# Mutational analysis of a nanobody designed against a GNAT acetyltransferase

The target was a GNAT-family acetyltransferase from Actinomycetes. The site was a largely helical patch offering both charged and nonpolar side chains.

Target sequence: MIHRVSAAEPRLLTLAVRRFGGGGTGAAAFTATPGTIAFVAADGDDVQGWCWGYLLPRPDGTSMLYLHNLEVAPQHRRRGVGRGLLSAFLQAGVRAGARTMFLITGEHNTAARRLYESMGAGLATQGPTVNYWFVLPATE

Starting nanobody (VHH): QVQLQESGGGLVQAGGSLRLSCAASGSISDFFIAGWYRQAPGKQREFVAISLTELTQYAGSVKGRFTISRDNAKNTVYLQMNSLEPEDTAVYYCNVSDDDGEYWGQGTQVTVSA

Predicted complex (target, then binder):
Amino acid sequence: MIHRVSAAEPRLLTLAVRRFGGGGTGAAAFTATPGTIAFVAADGDDVQGWCWGYLLPRPDGTSMLYLHNLEVAPQHRRRGVGRGLLSAFLQAGVRAGARTMFLITGEHNTAARRLYESMGAGLATQGPTVNYWFVLPATE
Amino acid sequence: QVQLQESGGGLVQAGGSLRLSCAASGSISDFFIAGWYRQAPGKQREFVAISLTELTQYAGSVKGRFTISRDNAKNTVYLQMNSLEPEDTAVYYCNVSDDDGEYWGQGTQVTVSA
């Protein structure tokens, strides 16, 4: 079953962070932050997959949706879990007023690309881009 | 097991219209996603249209010409295809998805002559 995680009940997101993210205690803070959106696919406490991202306001007054992560446990792949998560995320964005969504996936991640394209995603028209990273110092 | 059967394909002149139907053996109200895909000879299957509860999406090449819809009472998903072009020639497949997986029909041939 696909569950939208909220600040009132972040438990499934905590389980998903444990399953896919290696642990941590940030789930409640994440769900309390304005503009965050997360879904967990689970049967009871058996977490099958998750997705999370953001509604991003733009300076021109419009909003866009950003899907940061979508993962499905290997034993649950090809069972519609990924499509269900993506469907729920898209619909949440529409309800929140977003008119576009973007995401980034690995060039060679064939399964993820097939999922997104099968649900109507197209590649960005500006052409190839690269991703740069700064490593920022920890705060005290 | 959900069974899907497409119908409504055929031969049509450019500029014409067809309505494809996809009858389901179970209730289509149980599916979160319904969609149409097509495969032209020698090409990969491509996205045409998808229907979610509050959103529809269309391939750019068919937007404004094709309309996806559902009729829960008849357990049927439709694709209305208007202003058909020879490039729309393909086998069209229905697809639905629920919590357990996705299901495909056998396909129906659409041929658009110049």
């Amino acid at each position: 079953m696909i569950h939208r995680v909220s600040a009132a009940e972040p438990r499934l997101l905590t389980l998903a962070v444990r399953r896919f993210g290696g642990g941590g205690t940030g789930a409640a803070a994440f769900t309390a932050t304005p503009g965050t959106i997360a879904f967990v696919a689970a049967d009871g406490d058996d977490v099958q997959g998750w997705c999370w991202g953001y509604l991003l306001p733009r300076p021109d007054g419009t909003s866009m949706l950003y899907l940061h992560n979508l993962e499905v446990a290997p034993q649950h792949r090809r069972r519609g879990v990924g499509r269900g998560l993506l469907s729920a995320f898209l619909q949440a964005g529409v309800r929140a007023g977003a008119r576009t969504m973007f995401l980034i996936t690995g060039e060679h991640n064939t399964a993820a690309r097939r999922l997104y394209e099968s649900m109507g995603a197209g590649l960005a028209t500006q052409g190839p881009t690269v991703n740069y990273w700064f490593v920022l110092p920890a705060t005290e | 097991q959900v069974q899907l059967q497409e119908s409504g394909g055929g031969l049509v002149q450019a500029g014409g219209s067809l309505r494809l139907s996809c009858a389901a053996s179970g209730s289509i109200s149980d599916f979160f996603i319904a969609g149409w895909y097509r495969q032209a000879p020698g090409k990969q299957r491509e996205f045409v249209a998808i229907s979610l509860t509050e959103l529809t999406q269309y391939a750019g090449s068919v937007k404004g010409r094709f309309t996806i819809s559902r009729d829960n009472a008849k357990n049927t998903v439709y694709l209305q295809m208007n202003s058909l072009e020879p490039e729309d020639t393909a086998v069209y497949y229905c697809n639905v998805s629920d919590d357990d997986g996705e299901y495909w029909g056998q396909g129906t041939q659409v041929t658009v002559s110049a």

Numbering is sequential along each chain, rather than following an antibody scheme. All structures and binding outcomes were predictions, with no experimental measurements behind them.

Initially, the binder's CDR1 and CDR3 met target R83, CDR2 lay along target S87 to R95, and framework residues covered target S118 to G120. Each candidate was made from, and compared with, the best design so far, called the parent sequence.

## 1. G101->H

Variant G101->H showed a predicted loss in affinity. Binder G101, in CDR3, had only grazed target R79 and G80, and the mutant could not be docked confidently. Histidine may have crowded this margin or restricted a loop that needed glycine's flexibility.

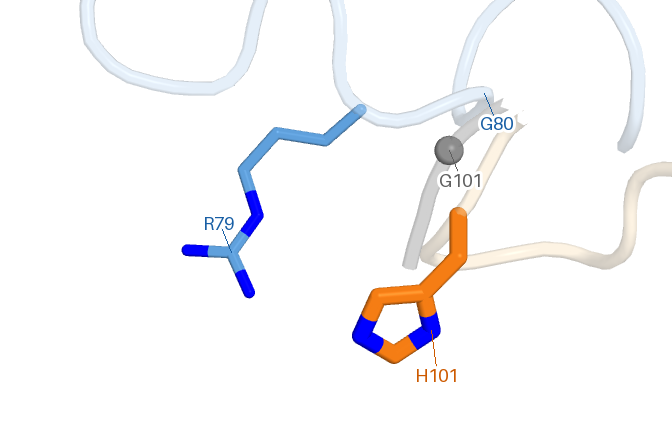
G101->H beside target R79 and G80, with the old side chain gray, the new one orange and target residues blue. Here and below, any dashes link polar atoms that lie close in one sampled model; the description keeps to bonds found in a majority of the models.

## 2. I33->F

I33->F was annotated as affinity-enhancing in the predictions. In CDR1, isoleucine had rested against target R83 and S87; phenylalanine reached R83 and M119, while binder F32 settled onto target G84 and S87. The ring probably bridged the arginine's aliphatic stem and the methionine better. This candidate became the parent sequence.

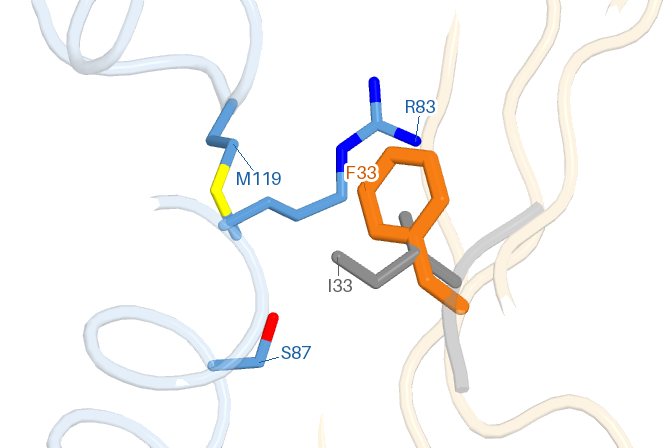
I33->F with target R83, S87 and M119.

## 3. L55->A/N95->T/S97->G/E102->R

L55->A/N95->T/S97->G/E102->R was expected to weaken binding greatly, and no reliable complex emerged. Binder L55 had covered target L90 and V94, while N95, S97 and E102 had all made polar bonds to target R83. Disrupting that network and adding a like charge plausibly hurt, although no mutation was isolated.

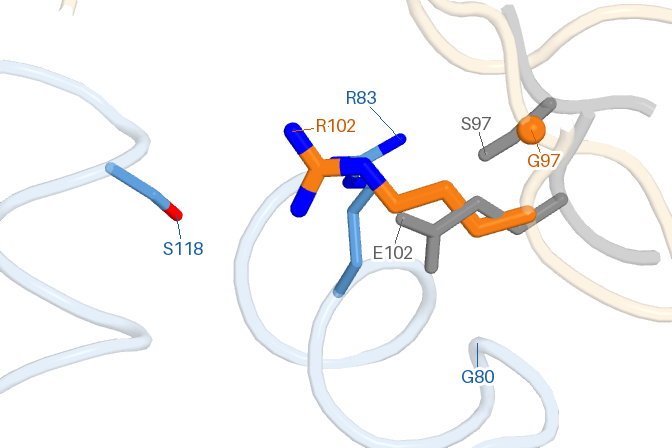
E102->R and S97->G, overlaid on the parent's pose, with target G80, R83 and S118.

## 4. I50->V/T53->K/V96->Q/S97->N

With I50->V/T53->K/V96->Q/S97->N, computed binding fell sharply, and the binding mode was uncertain. Binder I50 had contacted target M119, the T53 backbone had bonded to Q91, and S97 had bonded to R83, which V96 only brushed. Reduced packing or a lysine near target R95 could have contributed.

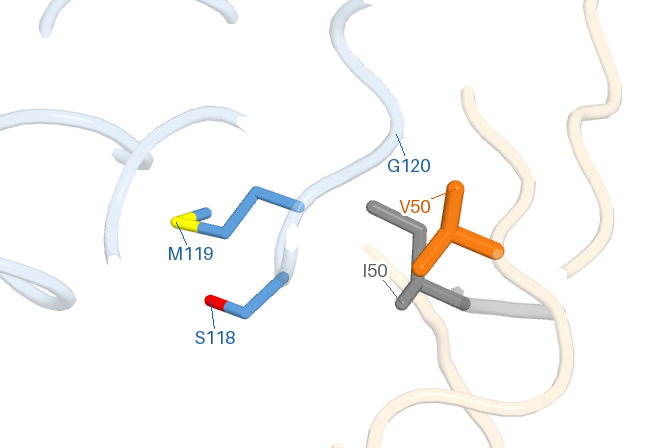
I50->V with target S118, M119 and G120.

## 5. F32->Y/T53->D/E54->V/S97->D

F32->Y/T53->D/E54->V/S97->D improved predicted target engagement relative to the parent sequence. Binder Y32 kept the ring packing and added a hydrogen bond to the target G84 backbone. D53 took over the salt bridge to target R95 from position 54, where valine now lay against Q91, V94 and R95. D97 replaced a hydrogen bond to target R83 with a salt bridge. Credit could not be divided, and all four mutations were carried forward.

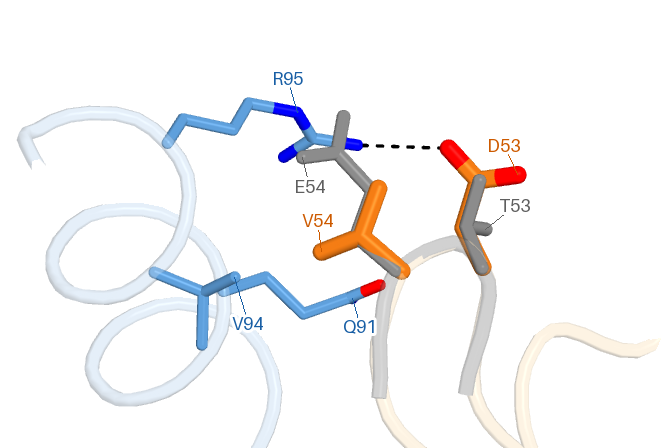
E54->V and T53->D with target Q91, V94 and R95.

## 6. D99->Y

Variant D99->Y showed a computed gain in affinity. The CDR3 aspartate had made no lasting target contact, whereas tyrosine reached target I2, on a strand beside the helical patch. Covering this nonpolar side chain probably extended the interface. The mutation joined the parent sequence.

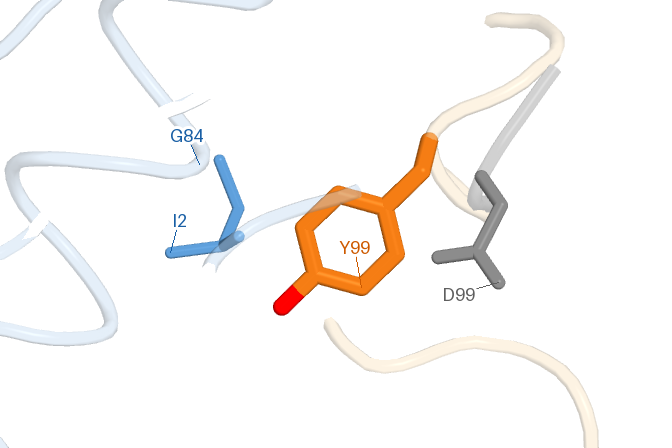
D99->Y with target I2 and G84.

## 7. L55->V

The predictions marked L55->V as roughly affinity-neutral. Leucine at this CDR2 position had contacted target L90; valine touched L90, Q91 and V94. Either aliphatic side chain apparently served, and broader contact brought no clear benefit. The parent sequence kept leucine.

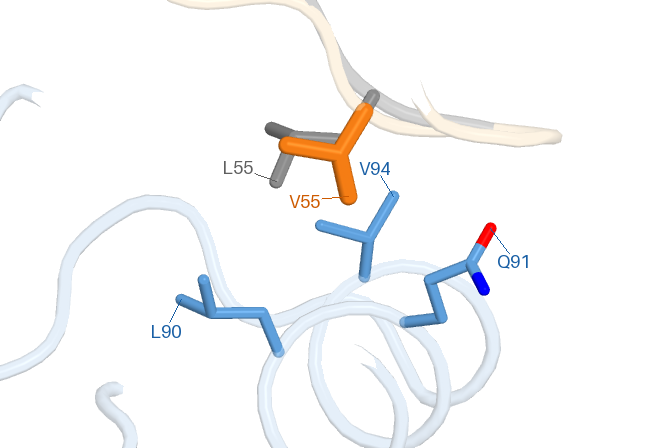
L55->V with target L90, Q91 and V94.

## 8. V54->D

V54->D was expected to weaken binding. Aspartate formed a salt bridge with target R95, but binder D53 lost its own, and valine's packing against target Q91 and V94 disappeared. The adjacent acids seemingly competed for one arginine, so nonpolar contact was surrendered for little return.

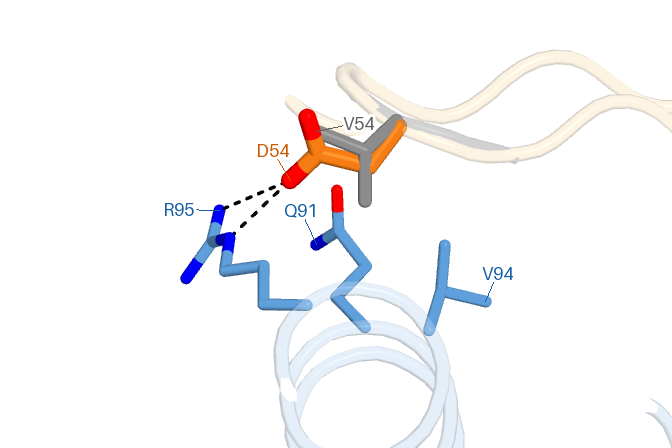
V54->D with target Q91, V94 and R95.

## 9. Y32->E/F33->P/D53->E/D100->N

With Y32->E/F33->P/D53->E/D100->N, modelled binding dropped steeply. Binder E32 left target G84 and S87, P33 retained M119 but not R83, and E102 lost its salt bridge to R83. E53 preserved the aspartate's bonds, and N100 merely skimmed target R79. New contacts, including binder Y99 with target M1 and Q48, did not compensate. Removal of the CDR1 rings was a likely but unisolated cause.

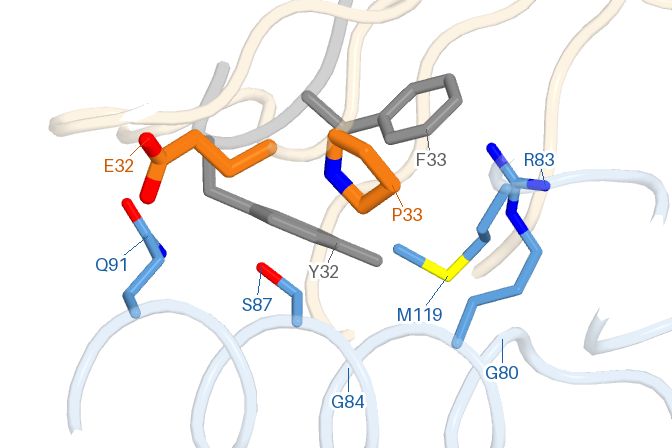
Y32->E and F33->P with target R83, G84, S87, Q91 and M119.

## 10. F33->W/L52->P/L55->I/D97->R

F33->W/L52->P/L55->I/D97->R greatly reduced predicted engagement and yielded no dependable pose. Arginine replaced a salt-bridge partner of target R83, inviting repulsion. Proline might have distorted CDR2 where leucine had met target S87 and Q91, and tryptophan might have overfilled the space by target M119. These effects could not be separated.

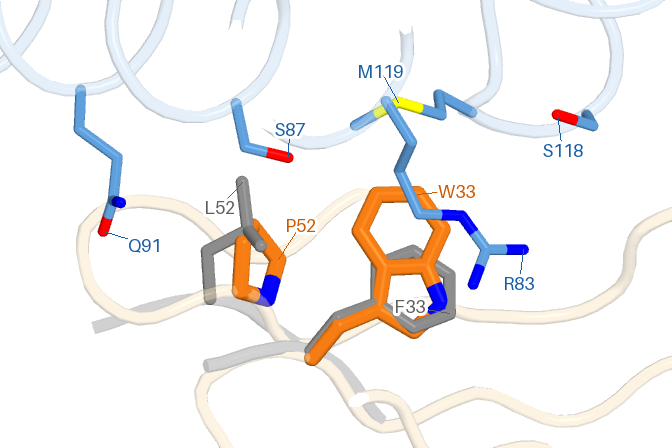
F33->W and L52->P, overlaid on the parent's pose, with target R83, S87, Q91 and M119.

## 11. L52->I

Variant L52->I showed a large predicted loss in affinity. Isoleucine still lay against target S87 and Q91, but binder D53 and V54 lost their backbone hydrogen bonds to Q91. Branching closer to the main chain probably shifted CDR2 out of bonding position.

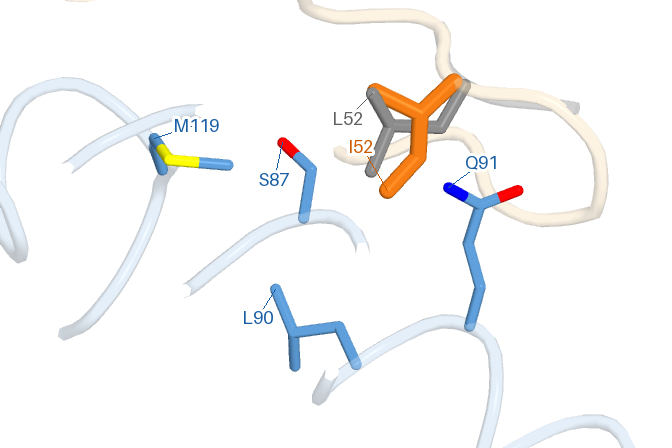
L52->I with target S87, L90, Q91 and M119.

## 12. F33->L/V54->E/L55->V/D97->N

F33->L/V54->E/L55->V/D97->N was annotated as strongly affinity-reducing in the predictions, with no well-defined complex. L55->V had been tolerated alone, which pointed toward the other mutations. These removed the ring against target R83 and M119, placed another acid beside binder D53, and neutralized a partner of R83.

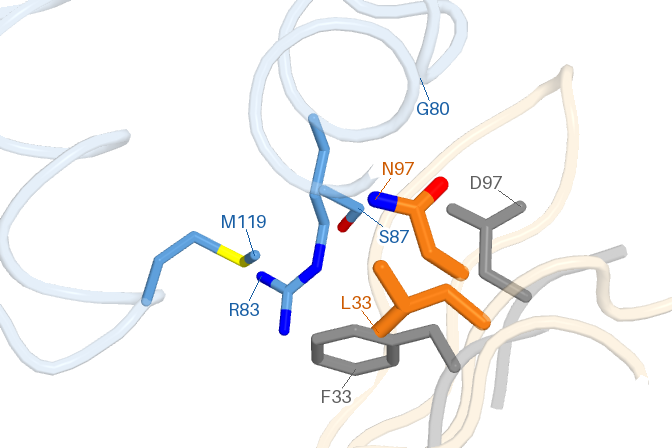
F33->L and D97->N with target G80, R83, S87 and M119.

## 13. L52->Y

L52->Y was expected to weaken binding severely, and the nanobody could not be placed reliably. Tyrosine was probably too large for leucine's space against target S87 and Q91. Together with the isoleucine result, this suggested a strict shape requirement.

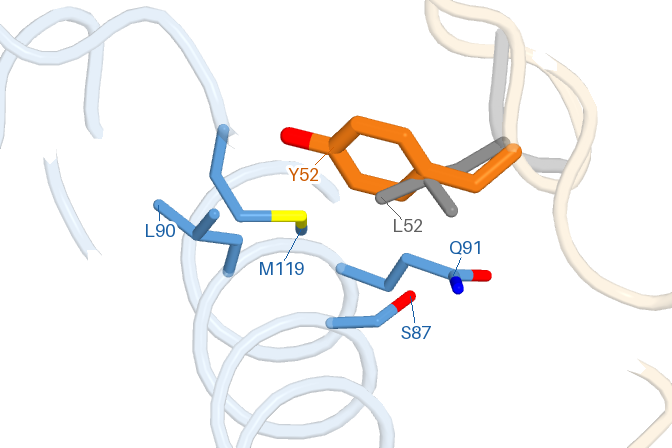
L52->Y with target S87, L90, Q91 and M119.

## 14. S29->E/V54->D/D97->V/E102->A

With S29->E/V54->D/D97->V/E102->A, computed binding went far down, and no convincing pose was found. Binder S29 had lacked stable target contact, and V54->D had already been unfavorable alone. Removing the salt bridges from binder D97 and E102 to target R83 plausibly deepened the loss.

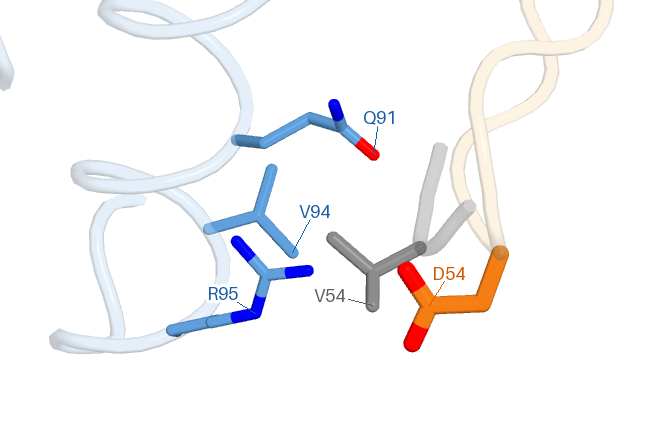
V54->D, overlaid on the parent's pose, with target Q91, V94 and R95.

## 15. Y32->L

Y32->L markedly reduced modelled engagement and left the binding mode unresolved. Tyrosine had covered target G84 and S87 and bonded to the G84 backbone. Glycine leaves a helix surface open to a flat ring, a fit that leucine probably could not reproduce.

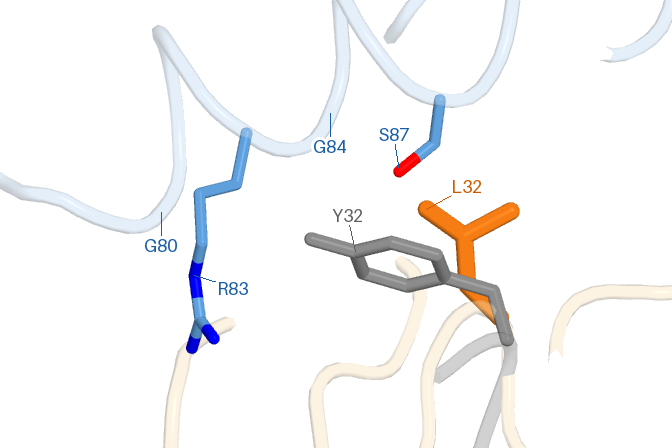
Y32->L with target G80, R83, G84 and S87.

## 16. D97->Y

Variant D97->Y showed a large computed loss in affinity. Tyrosine exchanged the salt bridge to target R83 for packing against I2, G80 and G84. Other contacts appeared, including a hydrogen bond from binder Y37 to R83, but binder V54 lost its backbone bond to target Q91. The bulky ring apparently shifted the interface while sacrificing charge pairing.

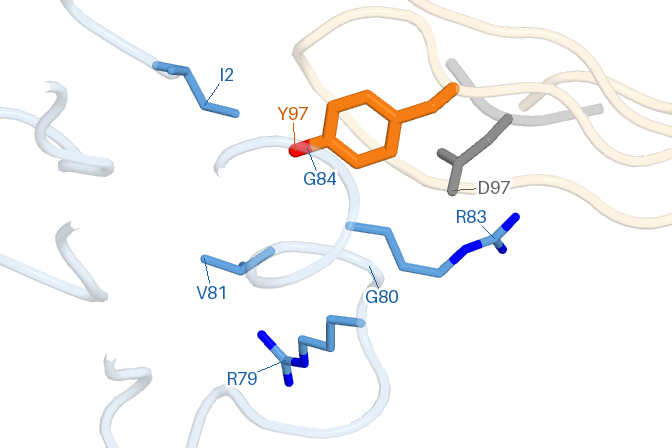
D97->Y with target I2, G80, R83 and G84.

## 17. Y32->I

The predictions classed Y32->I as strongly affinity-reducing. Isoleucine lost the contacts with target G84 and S87 and only glanced off Q91. Since phenylalanine had packed here and leucine had also fared poorly, ring shape seemed more important than hydrophobicity alone.

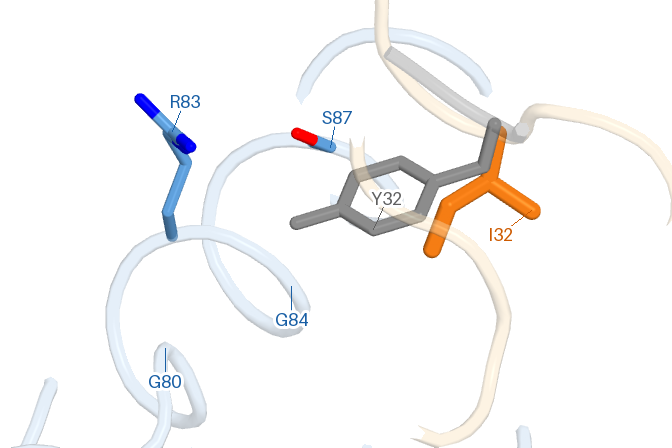
Y32->I with target G80, R83, G84 and S87.

## 18. F33->Y

F33->Y was expected to weaken binding substantially. Tyrosine retained the packing against target R83 and M119 and added a hydrogen bond to the S118 backbone, so the contacts did not explain the loss. Burying a hydroxyl may have cost more than the bond returned.

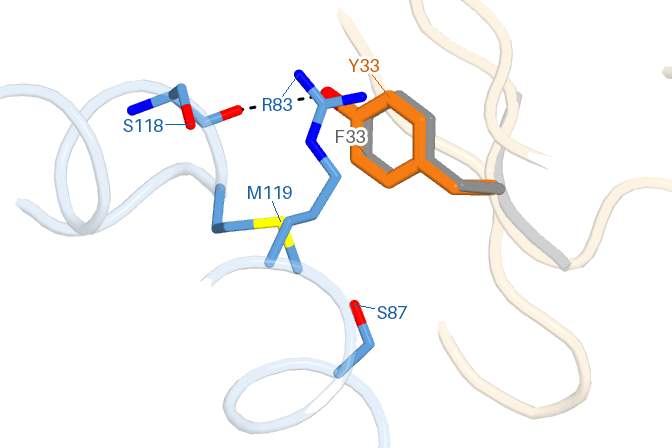
F33->Y with target R83, S87, S118 and M119.

## Overall design and target preferences

Candidate 6 was the best design, carrying F32->Y/I33->F/T53->D/E54->V/S97->D/D99->Y. It was predicted to bind far better than the starting nanobody, with moderate confidence in the modelled interface.

Final sequence: QVQLQESGGGLVQAGGSLRLSCAASGSISDFYFAGWYRQAPGKQREFVAISLDVLTQYAGSVKGRFTISRDNAKNTVYLQMNSLEPEDTAVYYCNVDDYDGEYWGQGTQVTVSA

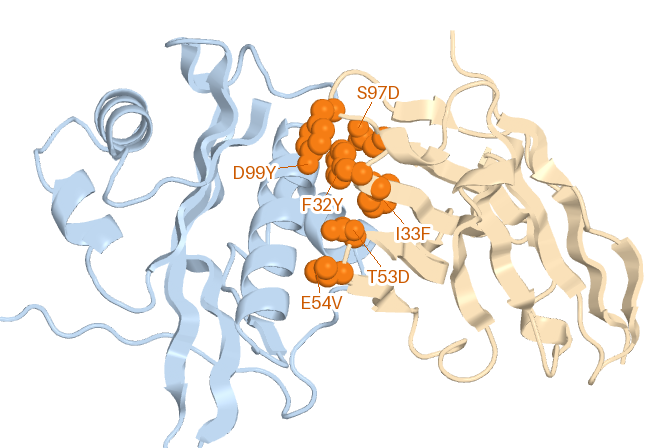
The final complex, with the target pale blue, the binder pale orange and side chains that differ from the start as orange spheres.

The predictions favored an aromatic ring at binder position 32 over target G84 and S87, phenylalanine at 33 against target R83 and M119, and tyrosine at 99 on target I2. Target R83 was best served by binder N95 with the acids D97 and E102, although their separate contributions remained uncertain. Binder Y37, F47 and I50 covered target S118 to G120 but were never tested individually.

In CDR2, the predictions favored leucine at 52, which appeared to position the backbone for bonding to target Q91. An acid at 53 paired with target R95, while valine at 54 and leucine or valine at 55 covered the neighboring helix surface.

They disfavored aliphatic residues at binder position 32, tyrosine at 33 or 97, isoleucine or tyrosine at 52, adjacent acids at 53 and 54, and histidine at 101. Combinations that removed the acids facing target R83, or reversed their charge, also fared poorly.